# Nanobody variants against a helix-turn-helix domain-containing protein from Eubacteriales

Target sequence (possibly a single domain): MYYDAIETGRRIQKLRKGKGLTQEQLASLLKVTDRHIRSVESGERNASIDLLVSLSDIFNVSLDYLILGKQTRKQMKEEIHAMLENLSAMVERL

Starting nanobody: QVQLVETGGGLVQPGGSLRLSCTASGFTFELYSMTWYRQAPGKQRELVAVIGGYNGTANYTDSVRGRFTISRDNTKNMVYLQMNSLKPEDTAVYYCNVAFSNSWGQGTQVTVSS

This is the structural model for those sequences.
């Protein structure tokens, strides 16, 4: 098992988009450039340990998820709750 | 049911300070990151600061870095935003939020005018 920059980058992008953040907003928050966020999300550049720890803390996800793609029961519950909230909002718009 | 109640807003002169508070309930507070957003009239809600759930690390957008301080008290289920060196462009309704969710309180108005 090894670090997969492309898959980690995809997971970071999914989290950022799911939280409604642009690359510029996330970069500002983390004191990096938006180019750096773009390079990490594409897999062109490896995320540093400091960046991964910050993302884990901010987005409330495990490092195991970011690095290896392993989901916890907590992450699964949060995703299910988010899906339920989205479905509820769609129903209210009918 | 998540409930978020923001307090501490008011009218202040440029260069002044305010401390906002957010009381949170309906979830396991200490497990989640907490955010402050603000919305000026006619503008979209924008991110201000985030405090992490695991390590409690504070993160700020560039526009407020060095002037604002986010903190939390897990024993009281509260999040704070200390705002120093306030500017007219900080005028907005301020909202706290759980983990970038779509659950919003009423917000608290901050007005900075000379």
């Amino acid at each position: 098992m090894y670090y997969d920059a492309i898959e980690t980058g995809r997971r970071i992008q999914k989290l950022r988009k799911g939280k409604g953040l642009t690359q510029e907003q996330l970069a500002s928050l983390l004191k990096v450039t938006d180019r750096h966020i773009r390079s990490v999300e594409s897999g062109e550049r490896n995320a540093s340990i400091d960046l991964l720890v910050s993302l884990s803390d901010i987005f409330n996800v495990s490092l195991d998820y970011l690095i290896l793609g392993k989901q916890t029961r907590k992450q699964m519950k949060e995703e299910i709750h988010a899906m339920l909230e989205n479905l509820s909002a769609m129903v209210e718009r009918l | 049911q998540v409930q978020l109640v923001e307090t501490g807003g008011g009218l202040v002169q440029p260069g002044g300070s305010l401390r906002l508070s957010c009381t949170a309930s309906g979830f396991t507070f200490e497990l989640y990151s907490m955010t402050w957003y603000r919305q000026a009239p006619g503008k979209q809600r924008e991110l201000v600061a985030v405090i992490g759930g695991y390590n409690g690390t504070a993160n700020y957008t560039d526009s407020v870095r060095g002037r604002f301080t986010i903190s939390r008290d897990n024993t009281k289920n509260m999040v704070y935003l200390q705002m120093n060196s306030l500017k007219p462009e900080d005028t907005a309704v301020y909202y706290c939020n759980v983990a970038f969710s779509n659950s919003w309180g009423q917000g608290t108005q901050v007005t900075v005018s000379s």

The site comprises target helix residues, including Lys19, Leu29, Asp57 and Ile58, and loop residues such as Leu21 and Asn60. Initially, the nanobody's CDR2 lies against target Asp57, its Val50 against target Leu29 and Ile58, and its Phe100 against a largely hydrophobic patch around target Leu21. Numbering is sequential along each chain.

All structures and binding outcomes are computed, not measured. Each trial changes the baseline, the best nanobody so far.

## Trial 1. Gly53Ala + Asn102Gly

With Gly53Ala + Asn102Gly, predicted binding is greatly weakened relative to the baseline. Gly53 in CDR2 originally hydrogen-bonds through its backbone to target Asp57, while Asn102 in CDR3 only grazes the target. The variant has no reliable pose. A methyl group may crowd the close CDR2 approach, although neither change is tested alone.

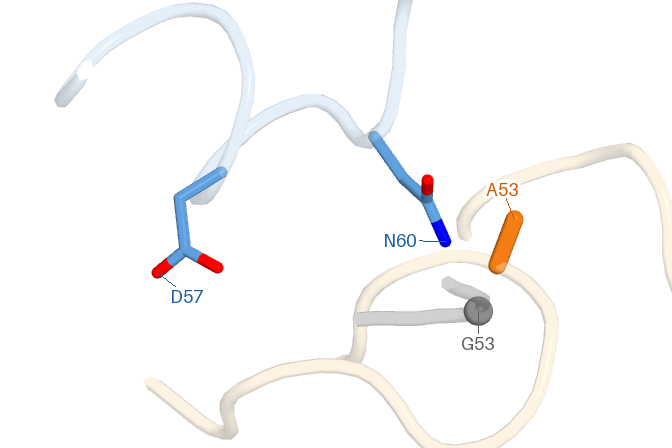
Gly53Ala near target Asp57 and Asn60, with the old side chain gray, the new one orange and target residues blue. Throughout, dashed lines are the polar contacts of just the one model drawn; a bond that most other predictions lack is treated as absent in the text.

## Trial 2. Tyr32Gln + Tyr54Arg

Judged against the baseline, Tyr32Gln + Tyr54Arg confers improved predicted binding. Gln32 in CDR1 gives up the tyrosine's packing on target Glu78. Arg54 in CDR2 retains hydrogen bonds to target Asp57 and Asn60 and reaches target Val61. Its positive charge may suit the acidic aspartate nearby. Both changes carry forward.

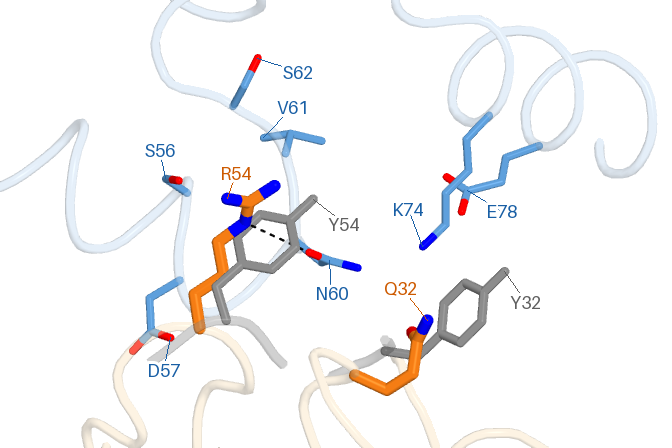
Tyr32Gln + Tyr54Arg with target Asp57, Asn60, Val61 and Glu78.

## Trial 3. Gln32Arg + Gly52Asp

The binder with Gln32Arg + Gly52Asp is predicted to underperform the baseline by a wide margin. Gln32 had brushed target Asn60, and Gly52 in CDR2 had brushed target Asp57 and Ile58. No dependable pose emerges, plausibly because Asp52 brings bulk and negative charge beside the target's aspartate.

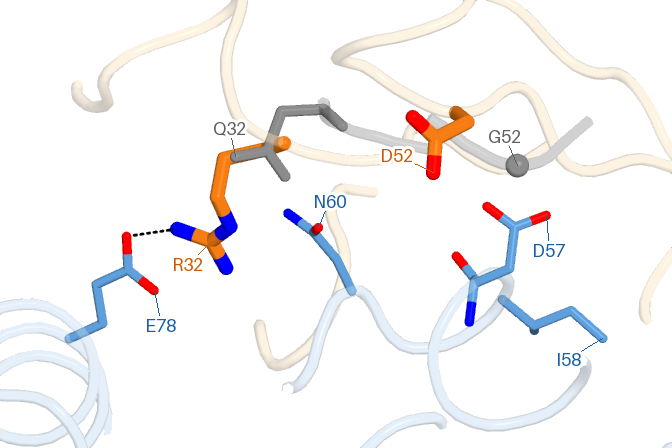
Gln32Arg + Gly52Asp with target Asp57, Ile58, Asn60 and Glu78.

## Trial 4. Leu31Gly + Gly52Asp

With Leu31Gly + Gly52Asp, the binder likely ranks far below the baseline. Leu31 in CDR1 had only slight contact with target Asn60. The pose is again uncertain, and the recurrence with a different partner change points toward Asp52.

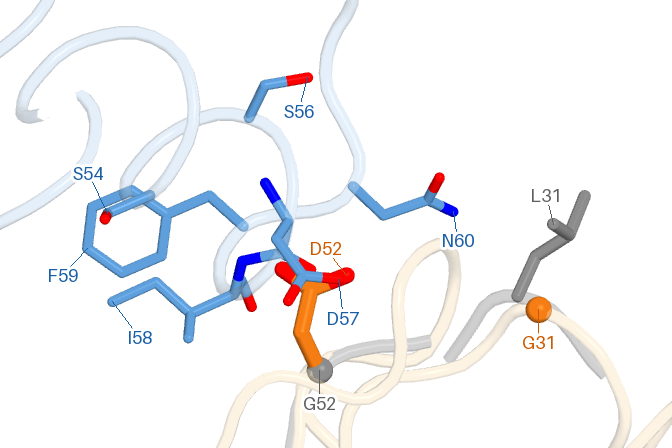
Leu31Gly + Gly52Asp, overlaid on the earlier pose, with target Asp57, Ile58 and Asn60.

## Trial 5. Thr57Ile + Ala99Gly

Carrying Thr57Ile + Ala99Gly, the binder is essentially unchanged in predicted binding. Ile57 in CDR2 trades the hydroxyl's hydrogen bond to target Asp57 for packing and keeps the backbone bond. Gly99 in CDR3 loses a marginal contact with target Lys19. The hydroxyl appears dispensable here, but neither change is kept.

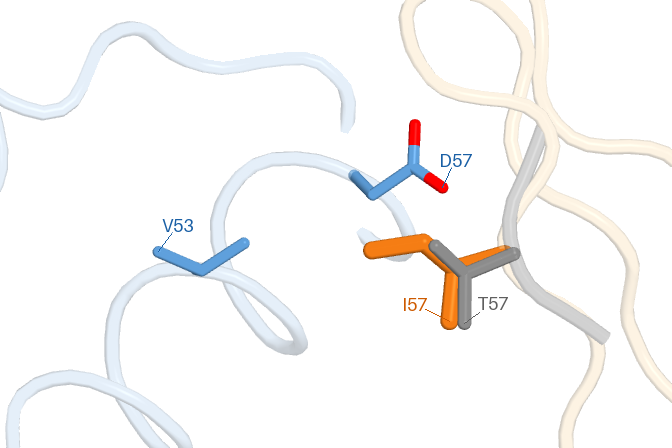
Thr57Ile near target Val53 and Asp57, with the old binder overlaid on the new pose.

## Trial 6. Ser33Lys + Asn55Glu

The Ser33Lys + Asn55Glu pair sharply reduces predicted affinity. In the baseline, Ser33 in CDR1 packs against target Ile58 and hydrogen-bonds to its backbone, while Asn55 in CDR2 rests on target Asp57. The variant cannot be placed confidently. Lysine may be too long, and glutamate may repel the aspartate.

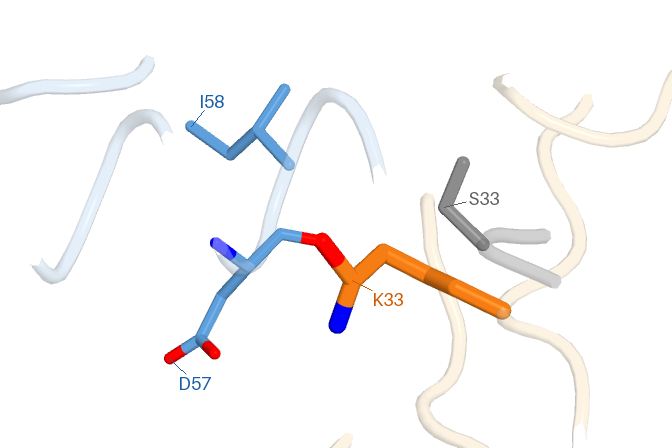
Ser33Lys with target Asp57 and Ile58.

## Trial 7. Gly52Ser + Arg54Tyr

With Gly52Ser + Arg54Tyr, predicted binding is much weaker than the baseline's. No reliable pose remains. Tyr54 was compatible with the starting interface, which suggests that even a small serine at binder position 52 crowds target Asp57 and Ile58. Losing the arginine may also contribute.

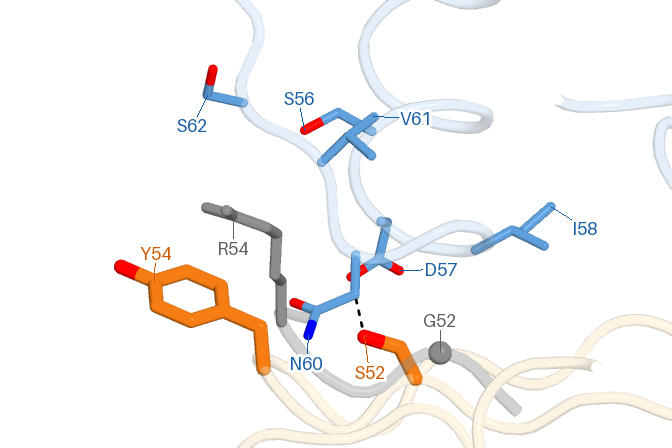
Gly52Ser + Arg54Tyr with target Asp57, Ile58, Asn60 and Val61.

## Trial 8. Asn55Tyr + Gly56Leu

Judged against the baseline, Asn55Tyr + Gly56Leu confers better predicted binding. Tyr55 preserves the backbone hydrogen bond to target Asp57 and extends its packing to target Val53, a hydrophobic surface suited to an aromatic ring. Leu56, next along CDR2, adds a backbone bond to target Asp57, although Gly53 loses a backbone-to-backbone bond there. Both changes join the baseline.

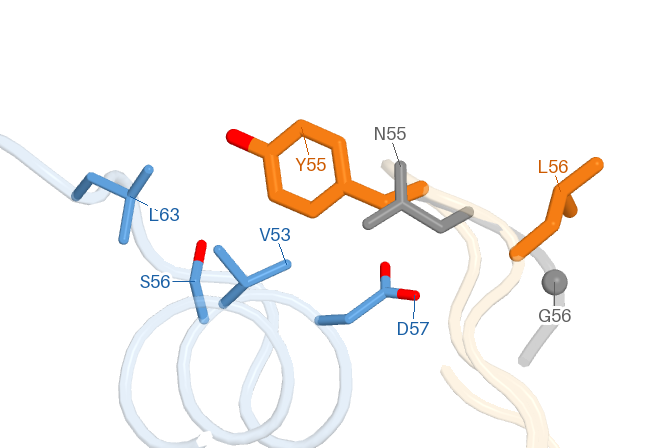
Asn55Tyr + Gly56Leu with target Val53, Ser56, Asp57 and Leu63.

## Trial 9. Phe29Val + Tyr55Asn

The binder with Phe29Val + Tyr55Asn is predicted to fall well short of the baseline. Asn55 still contacts target Asp57 but no longer covers target Val53, and Leu56 loses its backbone bond. Neither residue at CDR1 position 29 steadily touches the target, though valine could alter the loop's shape.

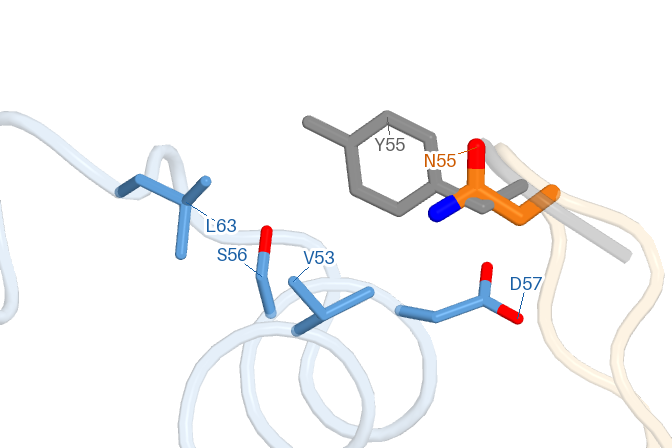
Tyr55Asn with target Val53, Ser56, Asp57 and Leu63.

## Trial 10. Val50Ile + Gly53Tyr

With Val50Ile + Gly53Tyr, the binder likely ranks far beneath the baseline. Ile50 in CDR2 keeps contact with target Ile58 but loses target Leu29. Tyr53 hydrogen-bonds to target Asn60 in place of the glycine's backbone bond to target Asp57, and Ser33 loses its hold on target Ile58. The added bulk seems to shift the interface.

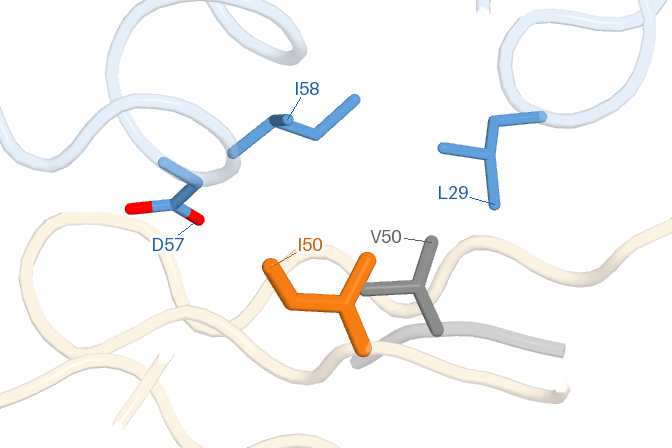
Val50Ile with target Leu29, Asp57 and Ile58.

## Trial 11. Gly52Thr + Tyr55Ser

Carrying Gly52Thr + Tyr55Ser, the binder is severely impaired in predicted binding. Both new side chains hydrogen-bond to target Asp57, but Ser55 leaves target Val53 uncovered. Thr52 packs against target Ile58, while Ser33 and Val50 stop doing so. The new polar contacts apparently cannot replace the lost packing.

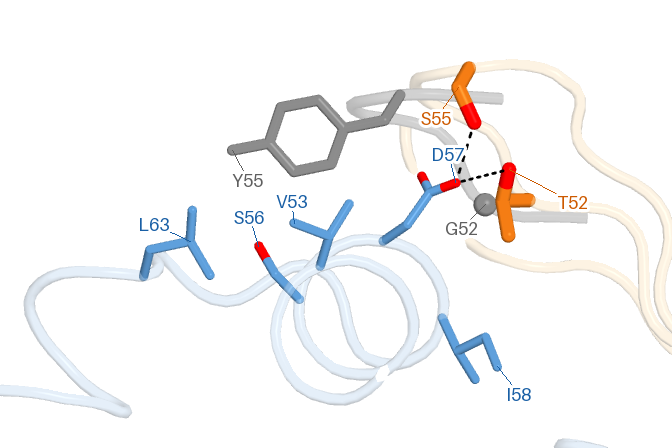
Gly52Thr + Tyr55Ser with target Val53, Asp57 and Ile58.

## Trial 12. Leu31Lys + Leu56Pro

The Leu31Lys + Leu56Pro pair greatly reduces predicted affinity. Lys31, like leucine, only skims target Asn60. Pro56 loses the backbone bond to target Asp57, and neighboring Thr57 loses its side-chain bond and packing there. Proline, which has no amide hydrogen and constrains the backbone, is the likelier cause.

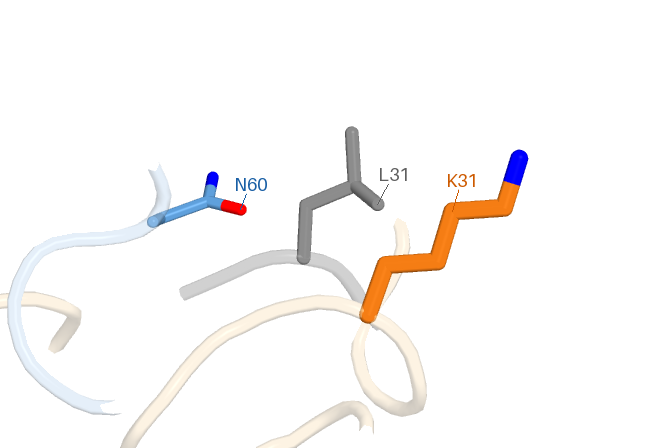
Leu31Lys beside target Asn60.

## Trial 13. Ser33Trp + Asn59Ile

With Ser33Trp + Asn59Ile, predicted binding drops far below the baseline's. Ser33 had fitted against target Ile58, and Asn59 in CDR2 against target Leu29. The new pose is unreliable. Tryptophan probably overfills the serine's space, though the isoleucine's effect cannot be separated.

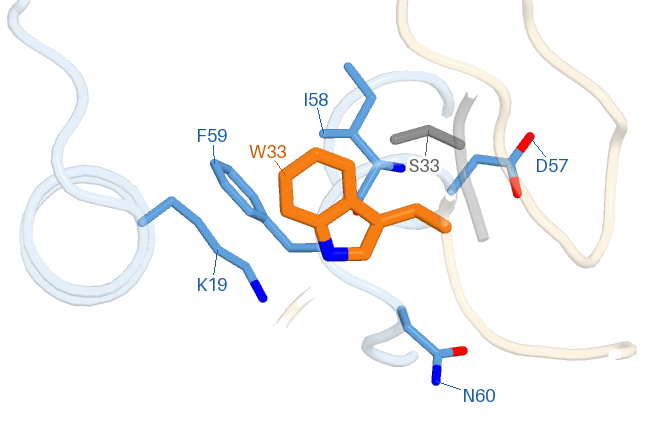
Ser33Trp with target Lys19, Asp57, Ile58, Phe59 and Asn60.

## Trial 14. Ser33Leu + Tyr55Met

Judged against the baseline, Ser33Leu + Tyr55Met confers greatly diminished predicted binding. No trustworthy pose is found. Leucine lacks the hydroxyl that bonded to the backbone of target Ile58, and methionine replaces the flat ring on target Val53 with a flexible chain. Either could be responsible.

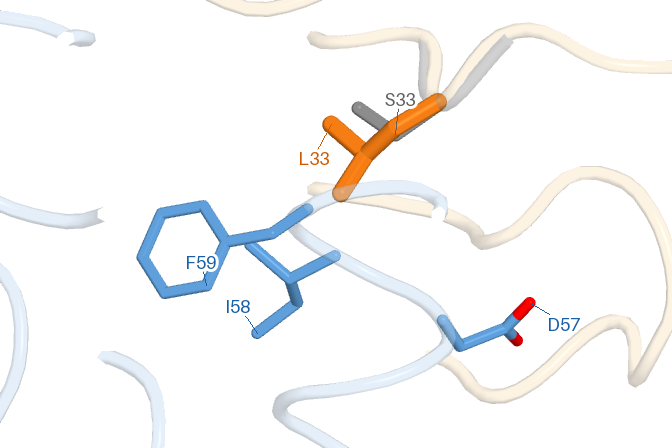
Ser33Leu, overlaid on the earlier pose, with target Asp57, Ile58 and Phe59.

## Trial 15. Tyr55Ser + Ala99Gly

The binder with Tyr55Ser + Ala99Gly is predicted to underperform the baseline substantially, and its pose is uncertain. Ala99 had scarcely reached target Lys19, and glycine was tolerated there in trial 5. Removal of the tyrosine ring from target Val53 and Asp57 is therefore the more plausible explanation.

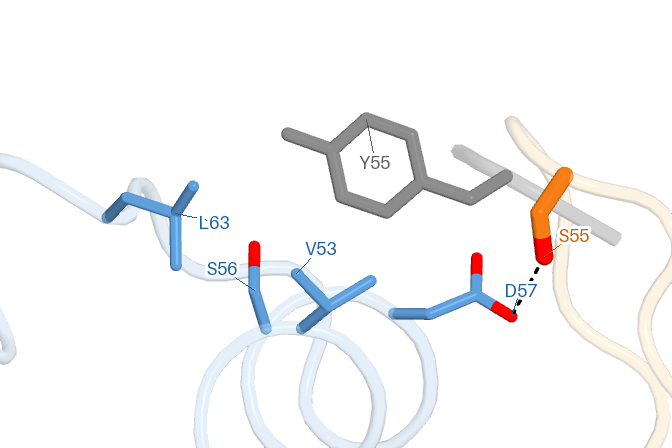
Tyr55Ser with target Val53, Ser56, Asp57 and Leu63.

## Trial 16. Leu31Asn + Asn59Thr

With Leu31Asn + Asn59Thr, the binder likely ranks above the baseline. Asn31 still only grazes target Asn60, and Thr59 still packs on target Leu29, so local contacts do not explain the gain. Elsewhere, Arg54 bonds to the backbone of target Val61, Thr57 reaches target Ser54, and Phe100 exchanges target Ile58 for Phe59. Both changes carry forward.

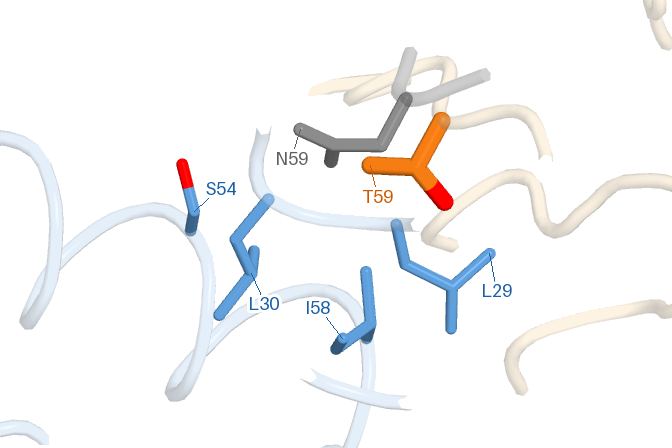
Asn59Thr with target Leu29, Leu30, Ser54 and Ile58.

## Trial 17. Leu56Gly + Thr59Asn

Carrying Leu56Gly + Thr59Asn, the binder is impaired in predicted binding relative to the baseline. Gly56 keeps the backbone bond to target Asp57, and Asn59 touches target Ile58 as well as Leu29, but Thr57 loses target Ser54. Contacts explain little here, though glycine may leave CDR2 more flexible.

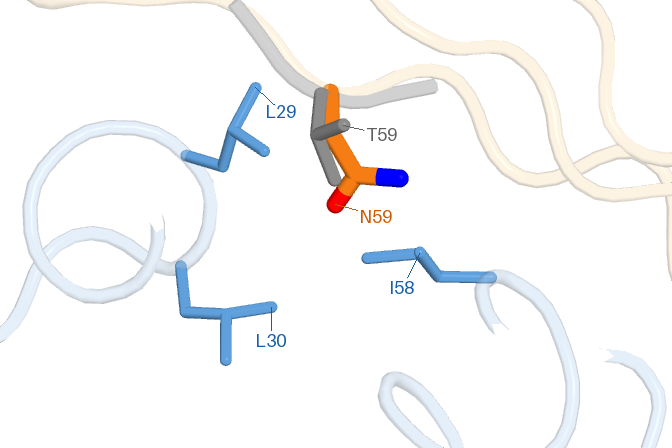
Thr59Asn with target Leu29, Leu30 and Ile58.

## Overall best design

The trial 16 design combines Leu31Asn + Tyr32Gln + Tyr54Arg + Asn55Tyr + Gly56Leu + Asn59Thr. It is predicted to bind far better than the starting nanobody, with moderate confidence in the modelled interface.

Final sequence: QVQLVETGGGLVQPGGSLRLSCTASGFTFENQSMTWYRQAPGKQRELVAVIGGRYLTATYTDSVRGRFTISRDNTKNMVYLQMNSLKPEDTAVYYCNVAFSNSWGQGTQVTVSS

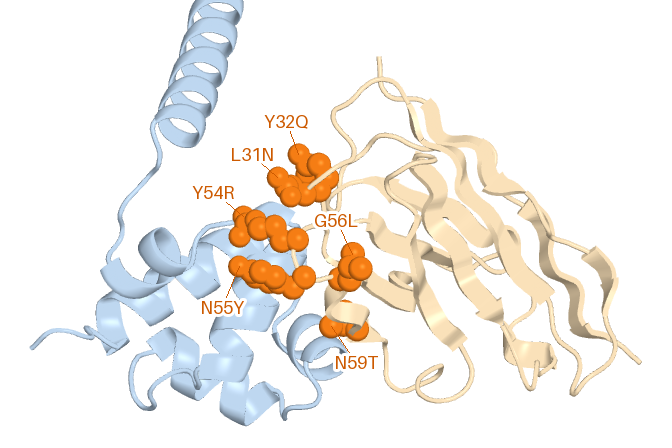
The final complex, with the target pale blue, the binder pale orange and side chains that differ from the start as orange spheres.

## What the target wants from a binder

The predictions favor a CDR2 whose backbone, from Gly53 through Thr57, hydrogen-bonds to target Asp57. They favor glycine at binder positions 52 and 53, the long polar Arg54 reaching target Asn60 and Val61, and the aromatic Tyr55 over target Val53, followed by Leu56.

Around this core, the binder's small Ser33 bonds to the backbone of target Ile58, its Leu47, Val50 and Thr59 cover target Leu29, and its Phe100 meets target Lys19, Leu21 and Phe59. Framework Asp62 and Arg65 add hydrogen bonds to target Ser28.

The predictions disfavor larger residues at binder positions 33, 52 and 53, acidic side chains near target Asp57, proline at binder position 56, and loss of the Tyr55 ring. Because every change was made in a pair, these individual preferences remain inferences.